# Side-chain preferences of a nanobody against ferredoxin-thioredoxin reductase

The target was the catalytic chain of ferredoxin-thioredoxin reductase from green plants: MRKFSEQYARKSGTYFCVDKGVTSVVIKGLADHKDSLGAPLCPCRHYDDKSAEAGQGFWNCPCVPMRERKECHCMLFLTPENDFAGRDQTITLDEIRETTANM

The starting binder was a nanobody (VHH): QLQLQESGPGLVKPSETLSLTCTVSGGILGGGFIYLGWIRQPPGKGLEWIGHIDHEGTTEYNPSLENRVTISVDTSKNQFSLKLSSVTAADTAVYYCARTLKLGGTPNDFTYRGQGTLVTVSS

This is the structural model for those sequences.
Amino acid sequence: MRKFSEQYARKSGTYFCVDKGVTSVVIKGLADHKDSLGAPLCPCRHYDDKSAEAGQGFWNCPCVPMRERKECHCMLFLTPENDFAGRDQTITLDEIRETTANM
Amino acid sequence: QLQLQESGPGLVKPSETLSLTCTVSGGILGGGFIYLGWIRQPPGKGLEWIGHIDHEGTTEYNPSLENRVTISVDTSKNQFSLKLSSVTAADTAVYYCARTLKLGGTPNDFTYRGQGTLVTVSS
């Protein structure tokens, strides 16, 4: 999910959060859902039935709100105007490990 | 890089109010999955959860402490605080501030804590 997120940030003209801990946790959550559900269902929402939502695809990353309005509820893909938007469209495996090591 | 730093008096008299501030750098306090909290470790004992506050100001406290605890957030200063009233020697502990990223719809919670500060309750 890391390389996908980097590629989509560039394609959509969006940036990762100023807080790389947020970016790292969301990327891990997407990867966990891909492994358990077979789809990268948004990890930042409550679902009554995750398998059903993953099958429908509306909230699979990049979700419909993100594709249509650049609206990311996870703060993973932020427009430059967003107060939480950083300056980066990249995040390394080492950065993910460092920001999650004490979590 | 995210850093959480506890600050406040290291010595508090019995019956007074313990007051600590956590200053956050390299990270944000606001967001629908961000929880700000306090934990403590009395000498020679395990960690005890005190409570947390979410981005909407909703608090949840340890039932054993809830009538004495207040947690608040000052987003303009990137700080959050703990007040524990009517302290006794039993409240002597290392106090840690923490930030939890709890993603809805996933079982994973990620908690980062500060270095801790010792608060001694003594006459």

Residues are numbered sequentially along each chain, not by an antibody scheme. The site combined a helical stretch of the target, including V22, V25 and H33, with loops bearing D19, P43 to H46, C74, M75 and F84. From the binder's CDR1, I28 and F33 lay against target V22 and M75. CDR3 formed a salt bridge from R99 to target D19, placed L101, L103 and F110 around target V25, and reached the target's P43 loop.

All structures and binding effects described here were computed, and none was measured. Each design was compared with the parent sequence, meaning the best design up to that point.

## Hydrophobic contacts of CDR1 and CDR3

The first design paired I28M in CDR1 with N108R in CDR3 and scored below the parent sequence. I28 had nestled among target C17, D19, V22, M75 and F84, with a backbone hydrogen bond to D19, whereas N108 had no consistent partner. The variant could not be placed reliably on the target. A flexible methionine may have suited this patch less well than a branched isoleucine, but the swaps were not tested separately.

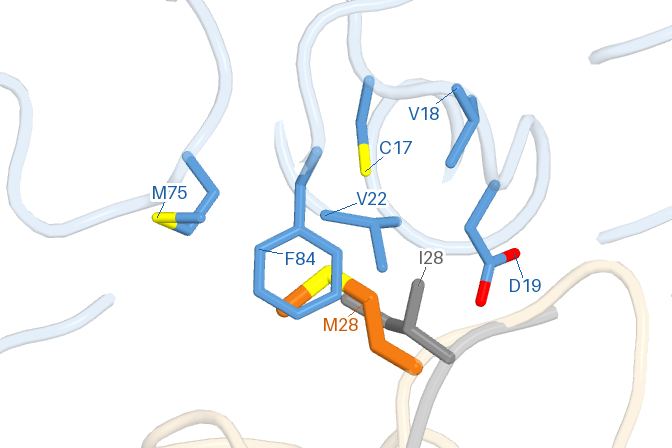
I28M beside target C17, D19, V22, M75 and F84, with the old side chain in gray, the new one in orange and target residues in blue. The close-ups each come from a single predicted structure, whose polar contacts are dashed; the description keeps to bonds found in a majority of the models.

With L103Y in CDR3, predicted binding was weaker. The leucine had rested against target V25 and P43, and no dependable binding geometry emerged for the tyrosine. Its larger, rigid ring plausibly did not fit between helix and loop.

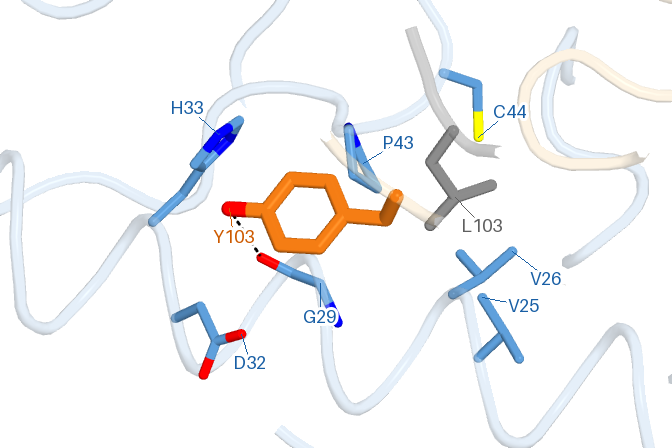
L103Y with target V25, V26, G29, H33, P43 and C44.

Together, F33H in CDR1 and P107W in CDR3 were expected to hurt. Binder F33 had covered target V22, C74 and M75, while P107 made no lasting contact. A polar histidine would be a poorer match for those nonpolar side chains, although the new complex was uncertain and the tryptophan may also have contributed.

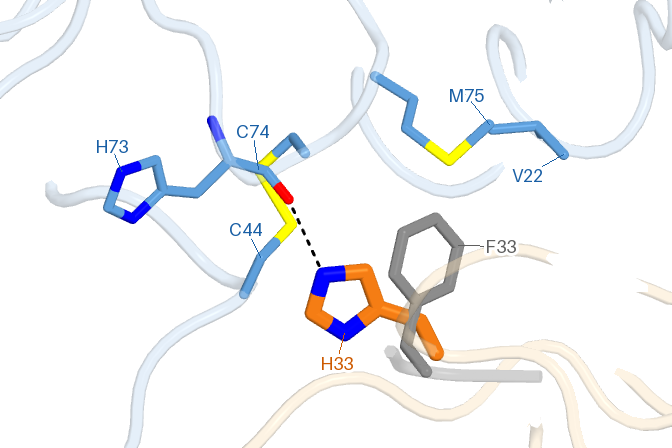
Binder swap F33H with target V22, C44, H73, C74 and M75.

## CDR3 along the helix and the P43 loop

The G105S design scored below the parent sequence. The glycine's backbone had hydrogen-bonded to target H33 and K50 and to the backbone of R45. With serine there was no trustworthy placement. Glycine allows close approaches and backbone angles that other residues resist, so even a small side chain may have disturbed these bonds.

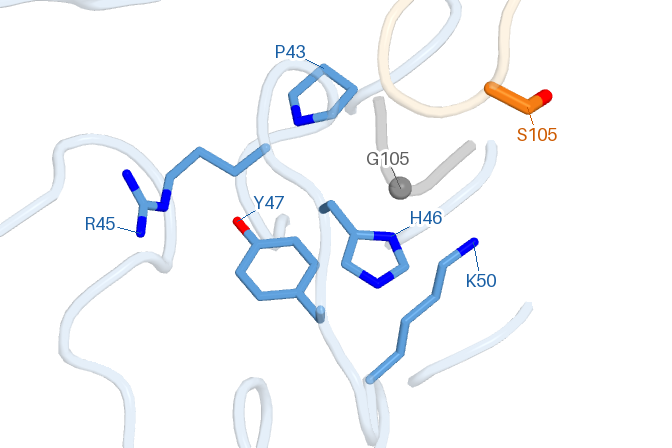
G105S, laid onto the parent's pose, with target P43, R45, H46, Y47 and K50.

L101T weakened predicted binding. L101 had lain across V22 and V25 on the target helix. The variant's contacts could not be established, but a shorter, more polar threonine would probably cover these valines less fully.

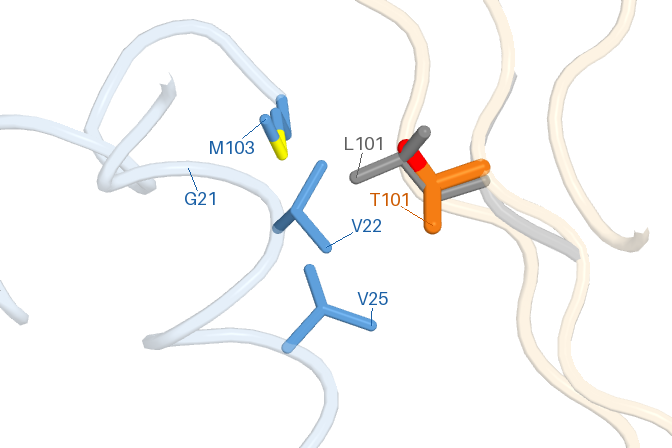
L101T with target G21, V22, V25 and M103.

T106F left predicted binding about the same. Threonine had touched target P43, and phenylalanine extended to G29, D32 and H33 as well. The wider footprint brought no clear benefit, for reasons the contacts did not reveal, and the swap was not kept.

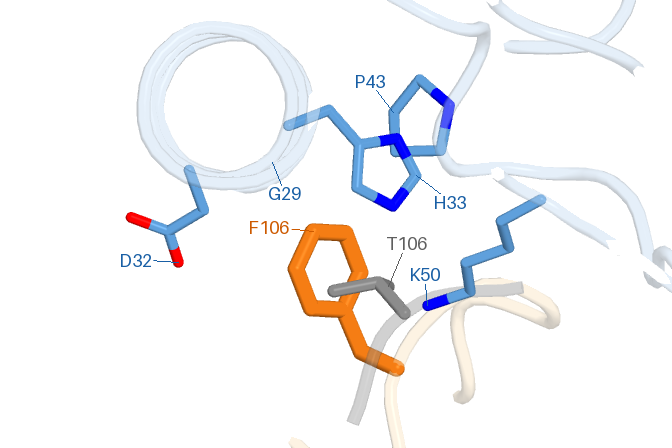
T106F with target G29, D32, H33, P43 and K50.

The swap L101H was expected to hurt. The leucine's contacts with target V22 and V25 gave way to an uncertain arrangement. Since histidine and threonine differ in size and both fell short, the likely common cause was the loss of a nonpolar side chain shaped to fit the valines.

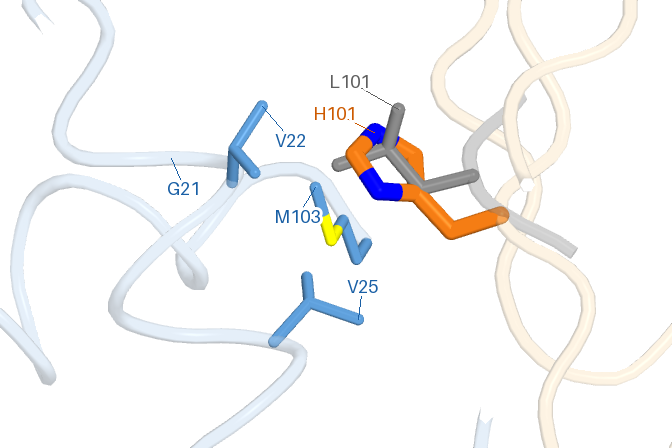
L101H with target G21, V22, V25 and M103.

With G104P, predicted binding was far stronger. Glycine had only grazed the target loop from P43 to H46, whereas proline sat against C44, R45 and H46. Its ring supplied packing surface and, by restricting the backbone, may also have held CDR3 in a suitable shape. This design became the parent sequence.

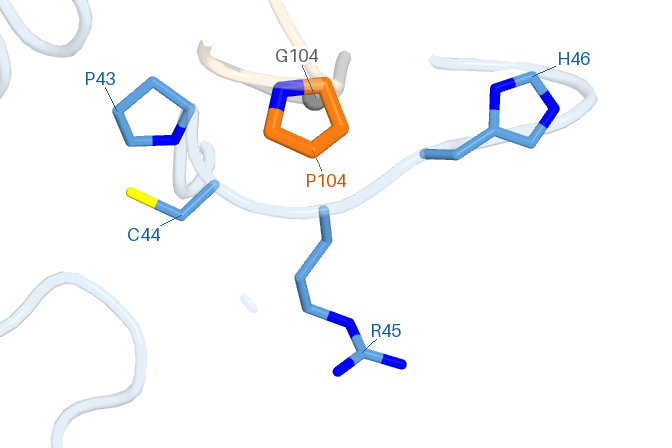
G104P with target P43, C44, R45 and H46.

## The edges of the interface

T111V, in CDR3, scored below the new parent. Both threonine and valine made only glancing contact with target N102 and M103, so the contacts did not explain the result. The swap replaced a hydroxyl with a methyl group, which may have mattered for solvation or for the binder's own structure.

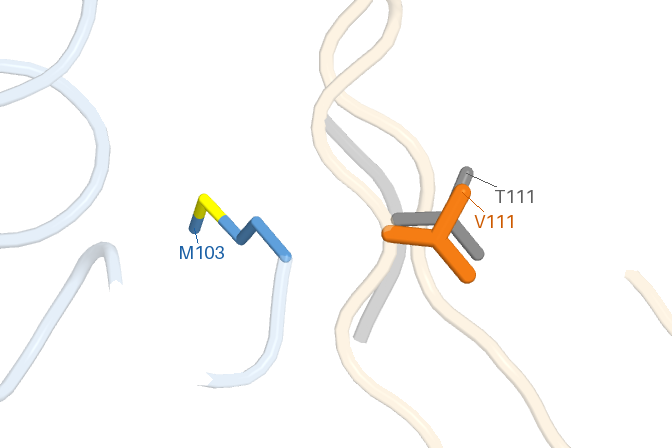
T111V beside target M103.

In CDR1, G30Y made predicted binding much weaker. Glycine had brushed target M75 and F84, and tyrosine kept only a faint contact with F84. So small a change at the interface suggested another cause, perhaps that CDR1 needed the compactness or backbone freedom of glycine.

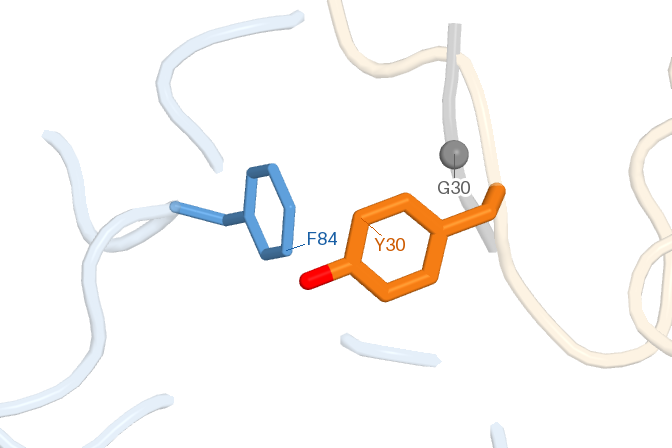
G30Y beside target F84.

## Aliphatic packing between helix and loop

T106L was expected to help, and it joined G104P in the parent sequence. Leucine kept the threonine's contact with target P43 and added G29 and H33. Elsewhere, binder L103 gained contact with target C44, while binder I28 lost contact with target V22. Phenylalanine had reached similar residues without benefit, so leucine's size and shape may have fitted better, though phenylalanine was tested before G104P was present.

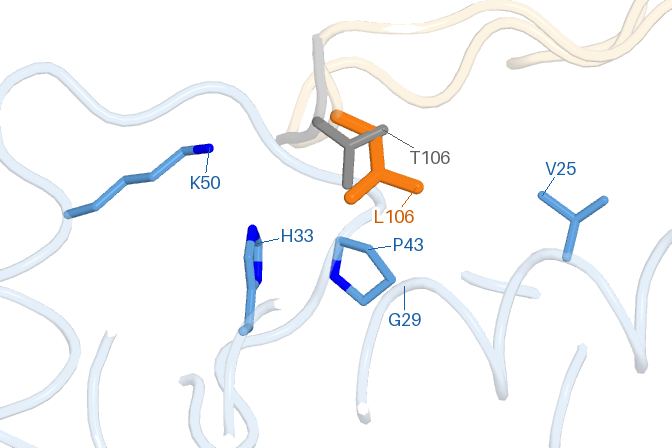
T106L with target V25, G29, H33, P43 and K50.

The L103V design scored far below this parent. Valine retained target V25, P43 and C44 but no longer reached V26. Binder G105 also lost its hydrogen bonds to target R45 and K50, and binder L106 lost contact with target H33. New contacts from binder I28, L101 and L106 to target V22, G21 and V25, respectively, did not compensate. The shorter side chain apparently changed how the surrounding loop was seated.

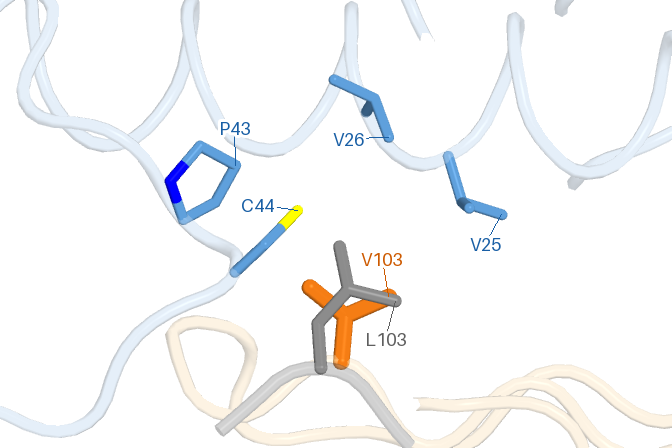
Binder swap L103V with target V25, V26, P43 and C44.

## CDR1 and the flank of CDR3

Combining G30I with T111V gave weaker predicted binding. Like tyrosine before it, isoleucine lost the light contact with target M75 and only skimmed F84. Position 111 remained at the fringe of target N102 and M103, and binder I28 regained target V22. Because T111V had been unfavorable alone, the effect of G30I could not be judged.

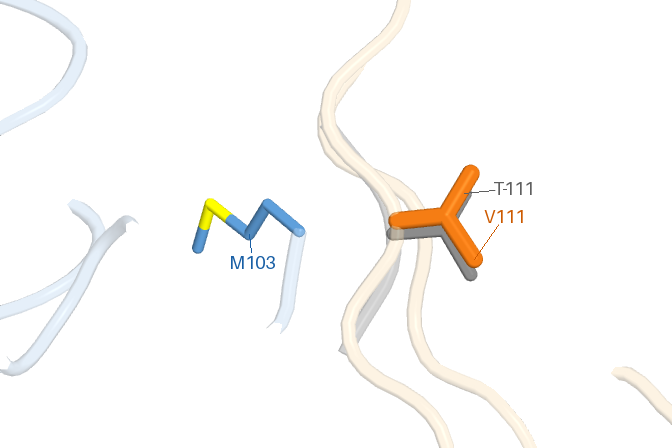
T111V in the paired design, beside target M103.

G30L with F33M was expected to hurt greatly. Methionine met the same target residues as the starting phenylalanine, V22, C74 and M75, while leucine scarcely reached F84 and lost the glycine's slight contact with M75. The result was consistent with a preference for glycine at position 30, but losing the flat aromatic surface at position 33 could equally have contributed.

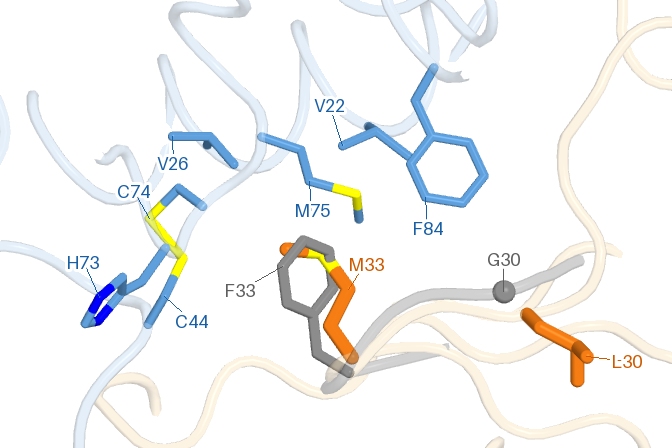
F33M and G30L with target V22, V26, C44, C74, M75 and F84.

A design carrying P107D and Y112A in CDR3 scored above the parent sequence, and both swaps were carried forward. Where proline had had no regular partner, aspartate came marginally within reach of target K50. Tyrosine had leaned on target N102, whereas alanine only brushed N102 and M103. Attraction between aspartate and lysine may have helped, as might relief from the proline's constraint or the tyrosine's bulk, but neither swap could be credited alone.

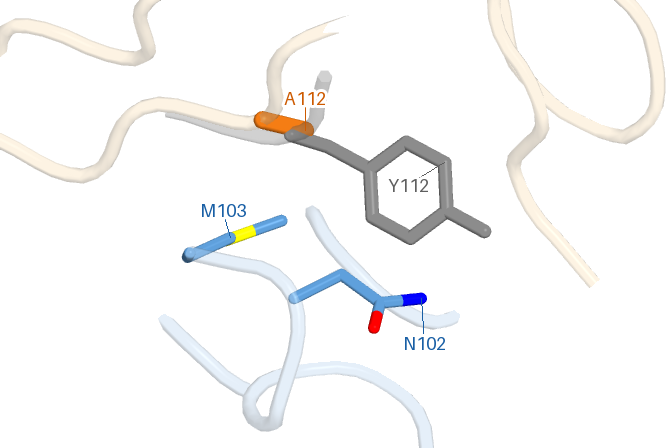
Y112A with target N102 and M103.

## The center of the interface

Predicted binding was far weaker with L101Y and L106I. In the parent, L101 had contacted target V22, V25 and M103, and L106 had contacted target G29, H33 and P43. The variant had no reliable bound arrangement. A poor fit for tyrosine would agree with the other swaps at position 101, although isoleucine's branching next to the backbone could also have upset position 106.

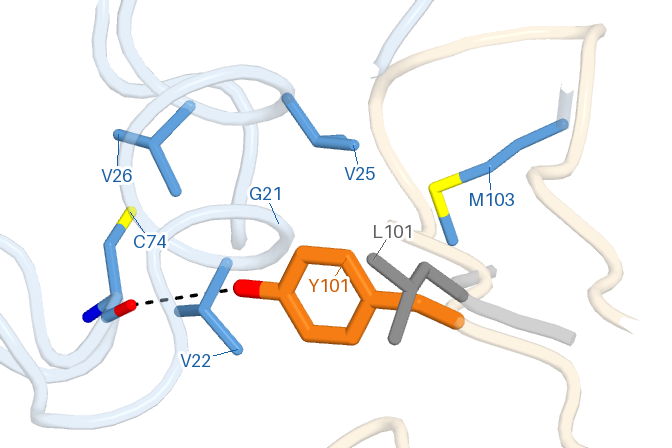
L101Y with target G21, V22, V25, V26, C74 and M103.

The pair F33Y and L103K scored far below the parent sequence. Binder F33 had lain against target V22, C44, C74 and M75, and binder L103 against target V25, V26, P43 and C44. The variant's position on the target was unresolved. Burying a hydroxyl or a charge in these largely nonpolar surroundings would probably be costly, but their separate effects remained unknown.

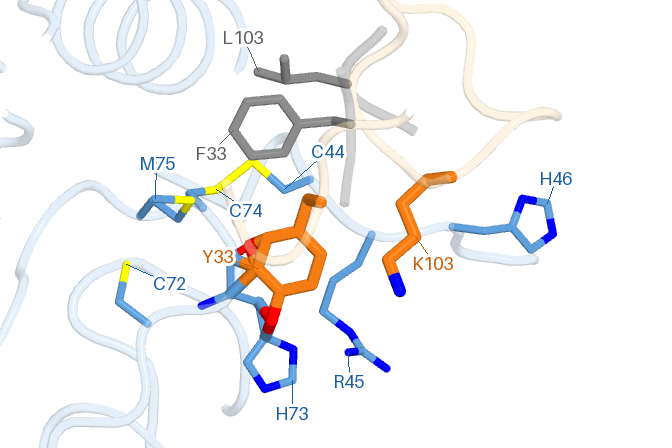
F33Y and L103K with target C44, R45, H46, H73, C74 and M75.

## The interface as a whole

The best design carried G104P, T106L, P107D and Y112A: QLQLQESGPGLVKPSETLSLTCTVSGGILGGGFIYLGWIRQPPGKGLEWIGHIDHEGTTEYNPSLENRVTISVDTSKNQFSLKLSSVTAADTAVYYCARTLKLPGLDNDFTARGQGTLVTVSS

It scored far above the starting nanobody, and its interface was modelled with confidence.

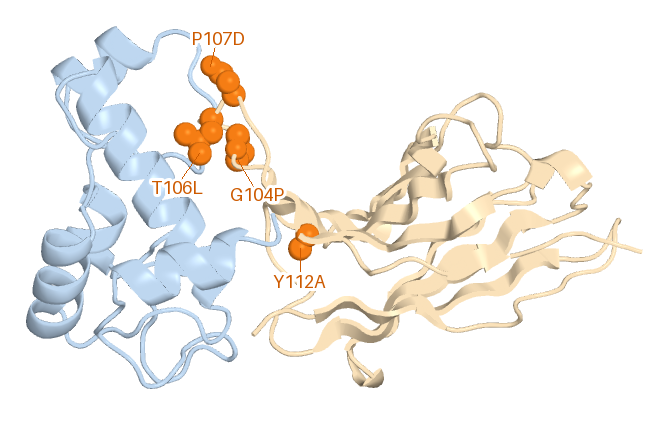
The whole final complex, with the target in pale blue, the binder in pale orange and side chains that differ from the start as orange spheres.

The predictions favored a binder whose CDR3 laid leucines along the target helix: L101 against V22 and V25, L103 between V25, V26 and the P43 loop, and L106 against G29, H33 and P43. Between the latter leucines, they favored proline at 104, set against target C44 to H46, followed by glycine at 105 with its backbone available for hydrogen bonds. In CDR1, nonpolar I28 and aromatic F33 covered the patch around target M75, although replacements for them were tested only in pairs. The salt bridge from R99 to target D19 and the packing of F110 against target V25 and M103 persisted but were never varied. Aspartate at 107 and alanine at 112 were favored in combination.

The predictions argued against polar residues at binder position 101, a shorter or an aromatic side chain at 103, replacing the glycines at 30 and 105, and valine at 111. Added bulk was not enough in itself, as phenylalanine at 106 showed. What they favored was nonpolar side chains of matching size, on a loop that kept its backbone hydrogen bonds to the target.